Designing an antibody Fv against a Burkholderia DUF1488 protein

This site on a DUF1488 family protein from an unclassified Burkholderia poses a mixed chemical problem. Its strands, loops and helices place greasy and aromatic side chains beside charged ones, so an antibody has to cover the former without stranding the latter away from water.

Target sequence: MDRSSLVWAGVPHSSDGVVFQIQVGRGLQRFHIPRSILERAFDLERLASDARQIECFYEHLAPILAVARKARSIAKADTVSLKVADFVRTGSAWTGQDSWVVTR

Starting Fv: VH: EVQLVESGGGVVQPGGSLRLSCVASGFTLHIDPINWVRQAPGKGLEWVAFVLFVINQKYYAESVRGRFTISRDDSKNTVFLQMDSLRPEDTAIYYCAKEDFDVSDSSYEVVLRHWGQGTLVTVSS VL: QSALTQPASVSGSPGQSITISCTGTSSDIIDGAPISWYRQHPGEAPKAIIFDASYRPSGISNRFSGSKFGNTASLTISGLQAEDEADYYCAAIVVGGRWLFGGGTKVTVL

This is the structural model for those sequences.
Amino acid sequence: MDRSSLVWAGVPHSSDGVVFQIQVGRGLQRFHIPRSILERAFDLERLASDARQIECFYEHLAPILAVARKARSIAKADTVSLKVADFVRTGSAWTGQDSWVVTR
Amino acid sequence: EVQLVESGGGVVQPGGSLRLSCVASGFTLHIDPINWVRQAPGKGLEWVAFVLFVINQKYYAESVRGRFTISRDDSKNTVFLQMDSLRPEDTAIYYCAKEDFDVSDSSYEVVLRHWGQGTLVTVSS
Amino acid sequence: QSALTQPASVSGSPGQSITISCTGTSSDIIDGAPISWYRQHPGEAPKAIIFDASYRPSGISNRFSGSKFGNTASLTISGLQAEDEADYYCAAIVVGGRWLFGGGTKVTVL
Repeated sequence: MDRSSLVWAGVPHSSDGVVFQIQVGRGLQRFHIPRSILERAFDLERLASDARQIECFYEHLAPILAVARKARSIAKADTVSLKVADFVRTGSAWTGQDSWVVTR
Repeated sequence: EVQLVESGGGVVQPGGSLRLSCVASGFTLHIDPINWVRQAPGKGLEWVAFVLFVINQKYYAESVRGRFTISRDDSKNTVFLQMDSLRPEDTAIYYCAKEDFDVSDSSYEVVLRHWGQGTLVTVSS
Repeated sequence: QSALTQPASVSGSPGQSITISCTGTSSDIIDGAPISWYRQHPGEAPKAIIFDASYRPSGISNRFSGSKFGNTASLTISGLQAEDEADYYCAAIVVGGRWLFGGGTKVTVL
């Protein structure tokens, strides 16, 4: 369902993450998810290629789109850059260094 | 360099089948959207189908839904368009095309940047 | 029925400027949707026309420019030349990643 709102996604020439556009309400909104967020929130490897960035984006499409829709309700810009603070980790398993091990 | 080469067109009777191929080079099929676009003789461009293999997302124009199927062979970097139950109105040159994302400081554009040469499908009795 | 309306033909003399319009039949299609333009010479595949100076590909003339206002996109060809005689299509990418093409405009150089 959430995937149906996506119009396009691509890696900008800066190679800094993914820029994408989704339907929000009756309009369209562009977003940018920086490479640093893909690395920190979605386990993208350092020095990842553009191909790996876009693949990582698609592997995590649902949570990224959910955060993007929420971030849009707060910010008014032609392109809304997502921030680390826009991503929420919940659950008792993520309590520090050892929380990474629980996902295995 | 990105290149796309279509093949598999020909002449078939109504109700027949054909399989078109789109051989890609210079990129991999996994993460890039691939579109099929056709053009009937003397007519305009008509979008037919698209695929994004990384999320197994496929869409078909209503005029071909249920009759056309997209698949791939990763060992040959090739997309297939299986066309079944062909009708005279399916007569067209069929192109495969790859999207590209063009960015400037002031604008974002999405364009079907790369096209094959096309392959002709003729459906007649 | 095409969701994008273009004039069937436009003509001009060498050196003139011409404009091709592309109007959405639904305001939601054009508003905010990426619009692109394609030129097709007889017997050839369509070729994308890109207007961004930062990413100027080989073979794209500065004479081509685009604009968008409301539900209408426009392609302008300045300094019209014989090689500009071709069919021109606008297209929009819409929700779900699908493409919609205009009906096409034949440009004639007189």

All structures and binding effects here are computed, not observed in experiments. Binder residues are tagged HC (heavy chain) or LC (light chain) and numbered sequentially along each chain; untagged residues belong to the target. Each variant is compared with the parent sequence, the best design up to that point.

1. Problem: HC I55 packs against R3 and Y58, and LC I93 against V7. Do HC I55V and LC I93Y compromise predicted binding? Solution: Yes, and the parent stays. The tyrosine adds contact with W8, but the valine loses R3, the pose shifts, and HC Y108 leaves W8 and R30. The new contacts apparently fail to repay those losses, though neither substitution can be singled out.

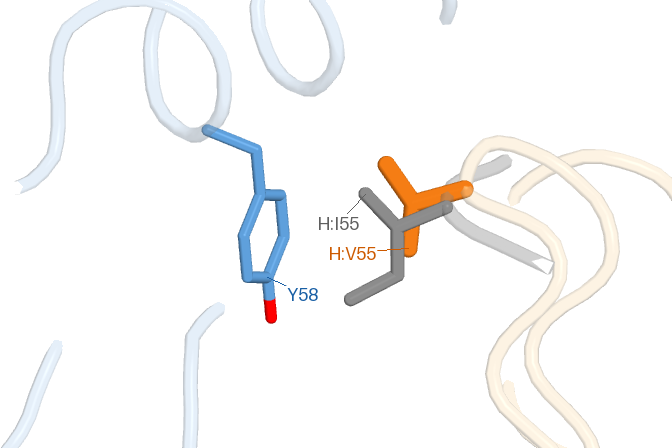
HC I55V beside Y58, with the old binder laid onto the new pose; in close-ups the old side chain is gray, the new one orange and target residues blue. The close-ups each come from a single predicted structure, whose polar contacts are dashed; the description keeps to bonds found in a majority of the models.

2. Problem: HC V103, in CDR-H3, rests on the loop residue P12. Does HC V103A reduce the modelled affinity? Solution: Yes, it reduces it, so valine stays. Alanine still touches P12, but with two fewer methyl groups it probably buries less of this nonpolar surface.

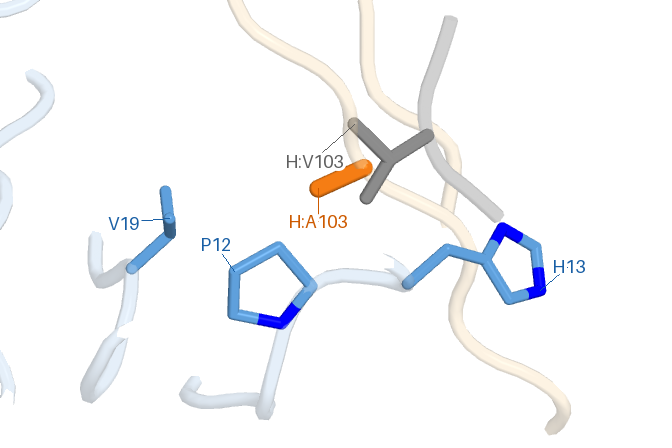
HC V103A with P12, H13 and V19.

3. Problem: HC I31 lies against helical A51, I54 and E55, LC Y55 meets H13, and LC V94 grazes V7. Is a variant with HC I31N, LC Y55T and LC V94F predicted to bind worse? Solution: Yes, far worse, and it is dropped. The complex can no longer be modelled reliably. A polar amide may suit the helix's nonpolar patch poorly, but the other substitutions could also be responsible.

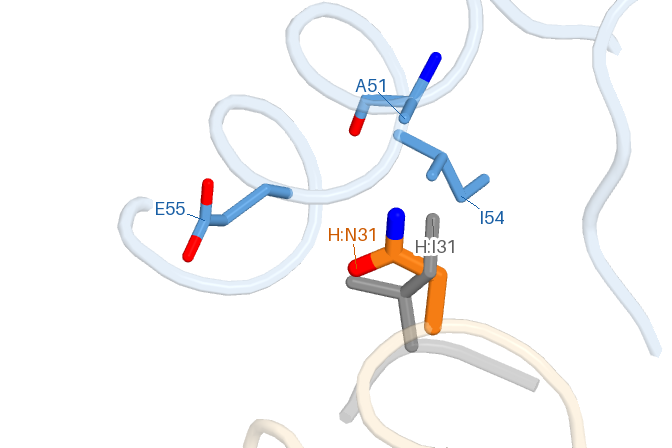
HC I31N near A51, I54 and E55, with the variant laid onto the parent's pose.

4. Problem: HC I31 covers A51, I54 and E55, HC L52 touches Y58, and HC Y108 contacts W8 and R30. Is predicted binding lower or higher after HC I31R, HC L52M and HC Y108W? Solution: Much lower, so the parent stands. No dependable binding geometry emerges. Altering three packing residues, two of them to clearly larger ones, may overcrowd the interface.

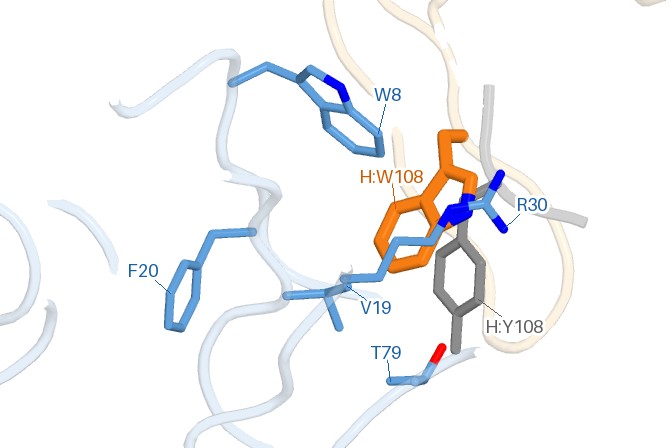
HC Y108W with W8, V19, F20, R30 and T79.

5. Problem: HC D32, in CDR-H1, makes no lasting contact with the target. What happens to modelled binding with HC D32T? Solution: It probably improves, and this becomes the parent sequence. Threonine makes no lasting contact either, while HC H30 loses its hydrogen bond and packing with E55, and LC V95 leaves S5. The contacts do not explain the gain; removing a negative charge from a loop facing acidic E55 is one possibility.

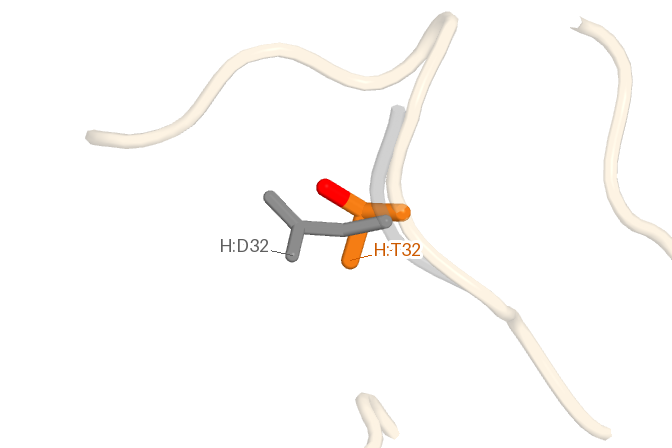
HC D32T, with no target residue close enough to be drawn.

6. Problem: HC Q57 only brushes R3. Does HC Q57M compromise predicted binding? Solution: No, it roughly matches the parent, which is kept. Methionine's flexible, nonpolar chain settles against R3 and Y58. However, the pose shifts: HC V54 trades Y58 for A51, I54 and E55, and HC V103 leaves P12. The gains and losses seem to cancel.

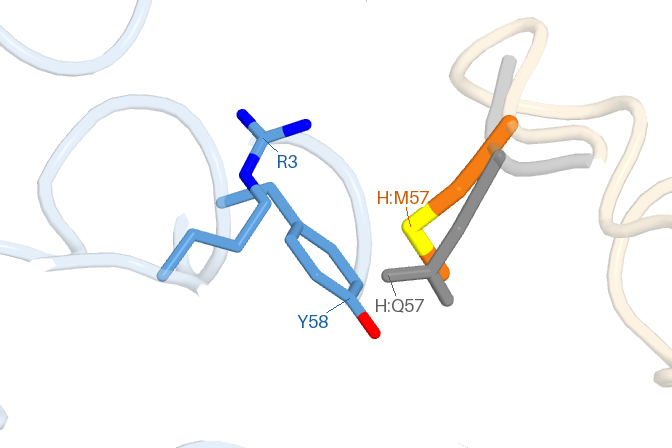
HC Q57M with R3 and Y58, the old binder laid onto the new pose.

7. Problem: HC F101 covers W8, A9 and G10, HC R113 has no stable target contact, and LC V94 skims V7. Do HC F101N, HC R113G and LC V94Q reduce predicted affinity? Solution: No, they raise it, and all three carry forward. Asparagine packs on A9 and hydrogen-bonds to its backbone, while HC V103 gains G10; the other two substitutions add no contacts of their own. An amide plausibly suits exposed strand backbone, but the credit belongs to the set.

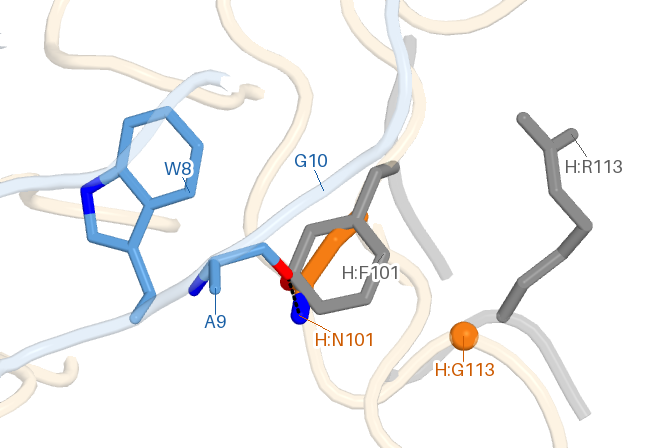
HC F101N and HC R113G, with W8, A9 and G10.

8. Problem: LC G32 hydrogen-bonds to Q21 through its backbone, and LC V95 sits against S5 and Q23. Is the variant with LC G32S and LC V95N worse at binding in the model? Solution: Yes, much worse, and it is discarded. Serine keeps the Q21 bond, but asparagine loses S5, and packing on R3, A9 and G27 disappears elsewhere. A polar side chain may seat CDR-L3 less well, although serine could contribute.

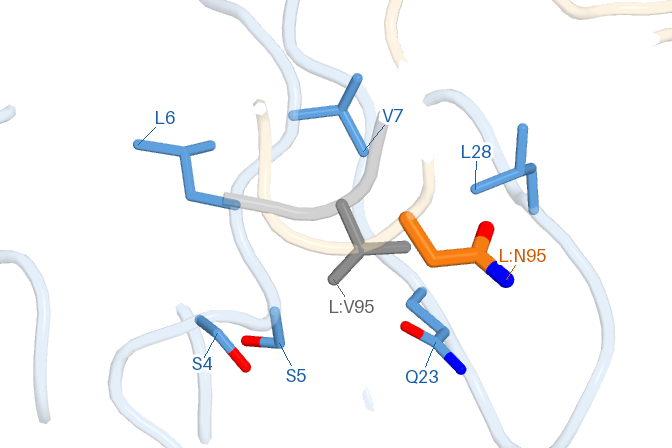
LC V95N with S4, S5, L6, V7, Q23 and L28.

9. Problem: HC Q57 now packs against R3, and LC V95 against S5 and Q23. Is computed binding lower or higher after HC Q57M and LC V95P? Solution: Higher, and both join the parent sequence. Each keeps its contacts, while LC G97 gains a backbone hydrogen bond with L6 and HC Y59 reaches S4; HC Y108 loses a bond to T79. Proline restricts backbone rotation and may hold CDR-L3 in shape for pairing with the target's backbone.

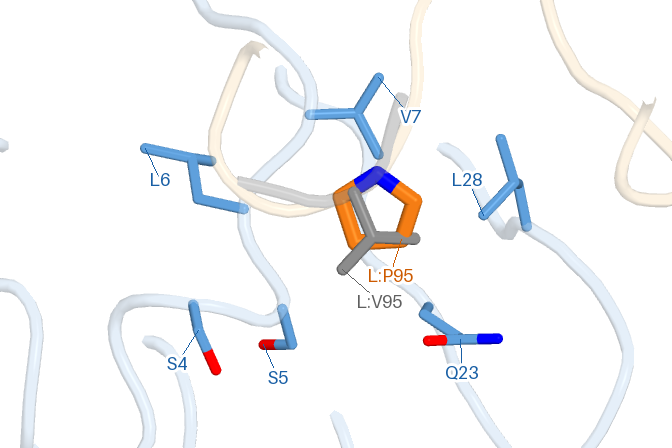
LC V95P with S4, S5, L6, V7, Q23 and L28.

10. Problem: HC I31 contacts A51, I54 and E55, and HC L52 contacts Y58. What happens to predicted binding with HC I31W and HC L52I? Solution: It probably deteriorates sharply, so neither is kept. Both residues retain their partners, yet CDR-H3 loses packing on A9 and G10, and LC D31 loses its backbone bond with L28. Extra bulk or altered branching against the helix may lever distant loops out of place.

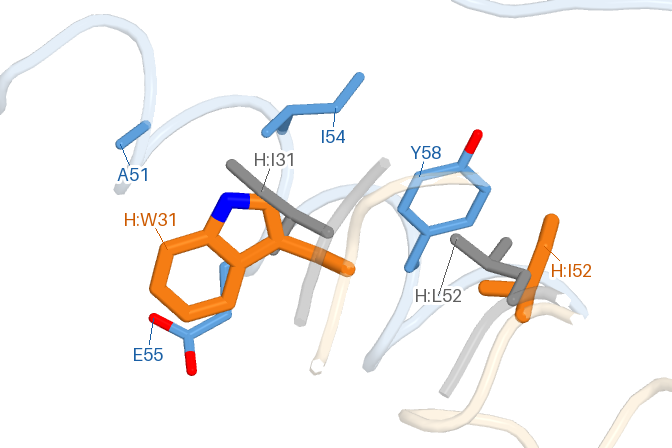
HC I31W and HC L52I with A51, I54, E55 and Y58.

11. Problem: HC I55 packs on Y58 and bonds to R3 through its backbone, HC S104 grazes H13, and LC I30 covers G27 and L28. Do HC I55V, HC S104D and LC I30T compromise modelled binding? Solution: Yes, and the parent remains. Valine keeps both contacts and aspartate packs on H13, but threonine lets go of the target, and the neighboring LC D31 bond with L28 disappears. Lost nonpolar cover on L28 is a plausible, unisolated cause.

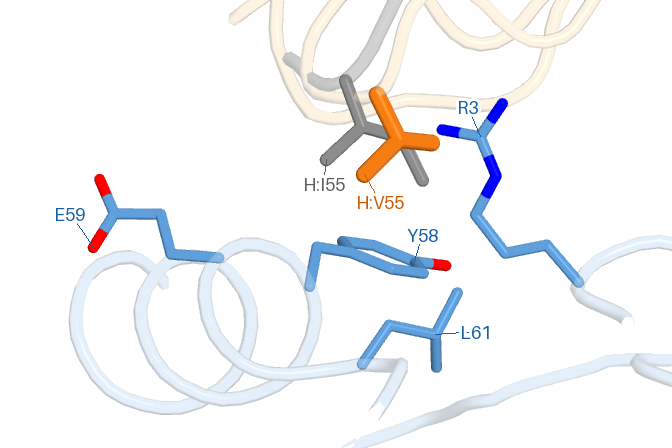
HC I55V with R3, Y58, E59 and L61.

12. Problem: HC V110 lies against the indole ring of W8. Does HC V110E reduce predicted affinity? Solution: Yes, severely, so valine stays. The model finds no convincing pose. Burying a carboxylate against this ring would probably strip away its water without supplying a compensating charge.

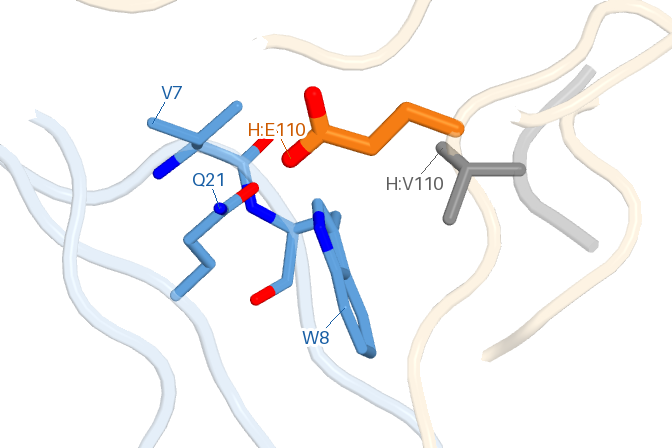
HC V110E near V7, W8 and Q21, with the variant laid onto the parent's pose.

13. Problem: LC D31 and LC G97 make backbone-to-backbone hydrogen bonds with L28 and L6, respectively. Is a variant carrying LC D31M and LC G97L expected to bind worse? Solution: Yes, worse, and it is set aside. Leucine keeps its bond and adds packing on L6 and V7, but methionine disengages, and heavy-chain contacts with S4, A9 and G10 go. Even a backbone bond can depend on the side chain, perhaps through loop shape.

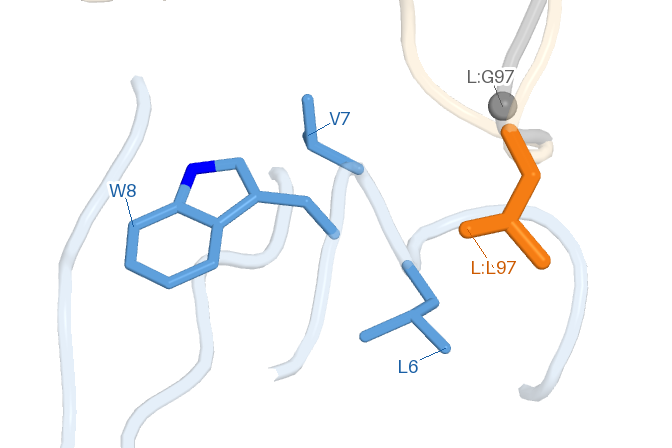
LC G97L with L6, V7 and W8.

14. Problem: LC P95 packs against S5 and Q23. Is predicted binding lower or higher after the reversion LC P95V? Solution: Lower, so proline stays. Valine touches the same residues, but the backbone bonds from LC G97 to L6 and LC D31 to L28 are lost. This single substitution supports a role for proline in variant 9, probably through loop geometry.

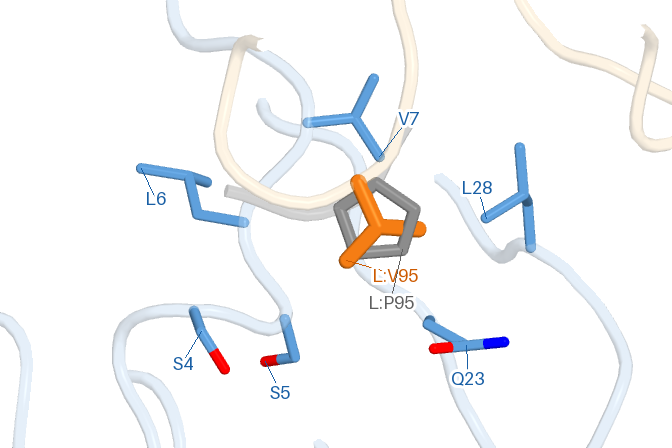
LC P95V with S4, S5, L6, V7, Q23 and L28.

15. Problem: LC P34 lightly touches W8, Q21 and L28, while LC P95 meets S5 and Q23. What happens to modelled binding with LC P34N and LC P95L? Solution: It probably deteriorates greatly, and both prolines remain. Asparagine makes no stable contact, leucine keeps only Q23, and the LC G97 bond with L6 again vanishes. Removing two prolines may loosen both light-chain loops.

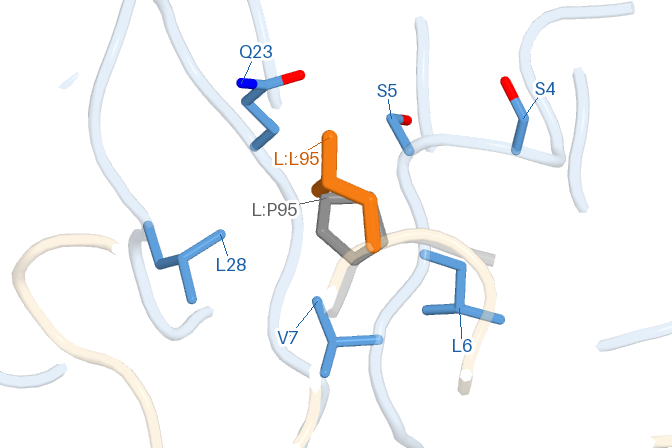
LC P95L with S4, S5, L6, V7, Q23 and L28.

16. Problem: The backbone of LC G32 hydrogen-bonds to Q21. Does LC G32Q compromise predicted binding? Solution: No, it is about level, and the parent is retained. Glutamine keeps that bond, packs on L28 and bonds to its backbone, but LC I30 and LC D31 lose their hold there. One grip seemingly replaces another. This room for a side chain also points suspicion toward LC V95N in variant 8.

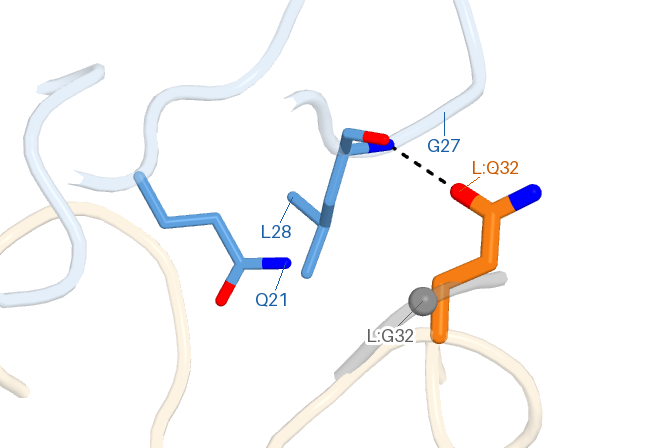
LC G32Q with Q21, G27 and L28.

17. Problem: HC V103 now packs against W8, G10, P12 and V19, with backbone hydrogen bonds to H13, and LC I93 touches V7. Do HC V103P and LC I93L reduce computed affinity? Solution: Yes, they reduce it, and neither is adopted. Leucine adds W8, but proline contacts only H13, retaining one backbone bond. As with alanine, poorer filling of this nonpolar patch is a likely cost, and proline also lacks a backbone NH.

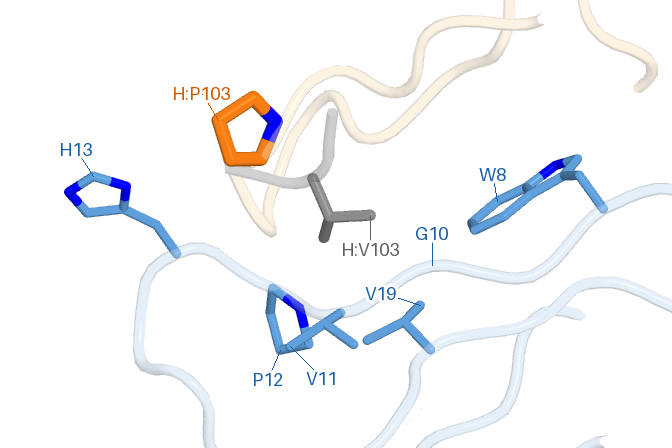
HC V103P with W8, G10, V11, P12, H13 and V19.

18. Problem: HC I31 sits on A51, I54 and E55, HC L52 on Y58, and HC D102 packs and hydrogen-bonds with H13. Is the variant with HC I31V, HC L52F and HC D102E predicted to bind worse? Solution: Yes, far worse, leaving the parent unchanged. No trustworthy complex is obtained. Each substitution preserves general chemistry but changes size, suggesting that at least one position needs a close fit.

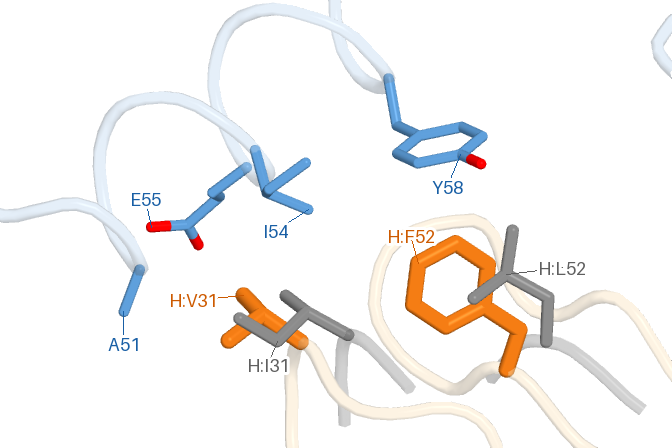
HC I31V and HC L52F with A51, I54, E55 and Y58.

The best design overall is variant 9, predicted to bind far better than the start and modelled with a confident interface. It carries HC D32T, HC Q57M, HC F101N, HC R113G, LC V94Q and LC V95P.

Final Fv: VH: EVQLVESGGGVVQPGGSLRLSCVASGFTLHITPINWVRQAPGKGLEWVAFVLFVINMKYYAESVRGRFTISRDDSKNTVFLQMDSLRPEDTAIYYCAKEDNDVSDSSYEVVLGHWGQGTLVTVSS VL: QSALTQPASVSGSPGQSITISCTGTSSDIIDGAPISWYRQHPGEAPKAIIFDASYRPSGISNRFSGSKFGNTASLTISGLQAEDEADYYCAAIQPGGRWLFGGGTKVTVL

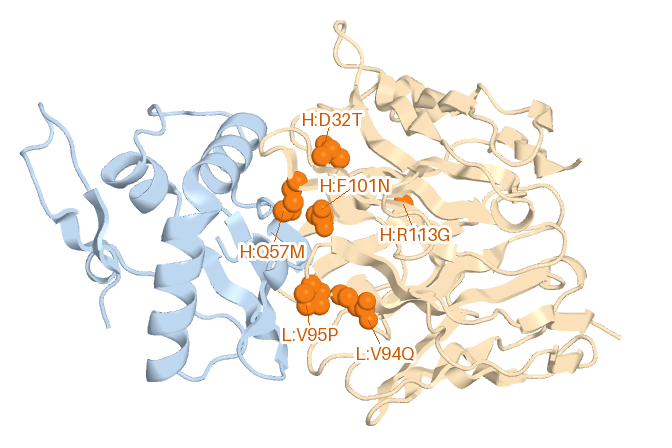
The whole final complex, with the target pale blue, the binder pale orange and side chains that differ from the start as orange spheres.

The predictions favor nonpolar cover around W8 and P12, supplied by valines at HC 103 and HC 110 alongside aromatic HC Y108. Beside them, polar HC N101 and HC D102 bond to the A9 backbone and H13. On the helix from A51 to Y58, they favor medium-sized aliphatic residues at HC I31, HC L52 and HC I55, although these were only changed in combinations. Next door, threonine is preferred to aspartate at HC 32.

For the light chain, the models favor proline at LC 95, with the following glycines pairing with the backbone of S4 and L6, and LC I30 and LC D31 holding L28. They argue against placing an acid on W8 at HC 110, shrinking HC V103 or giving up LC P95, and against extra contacts that come at the expense of existing packing and backbone hydrogen bonds.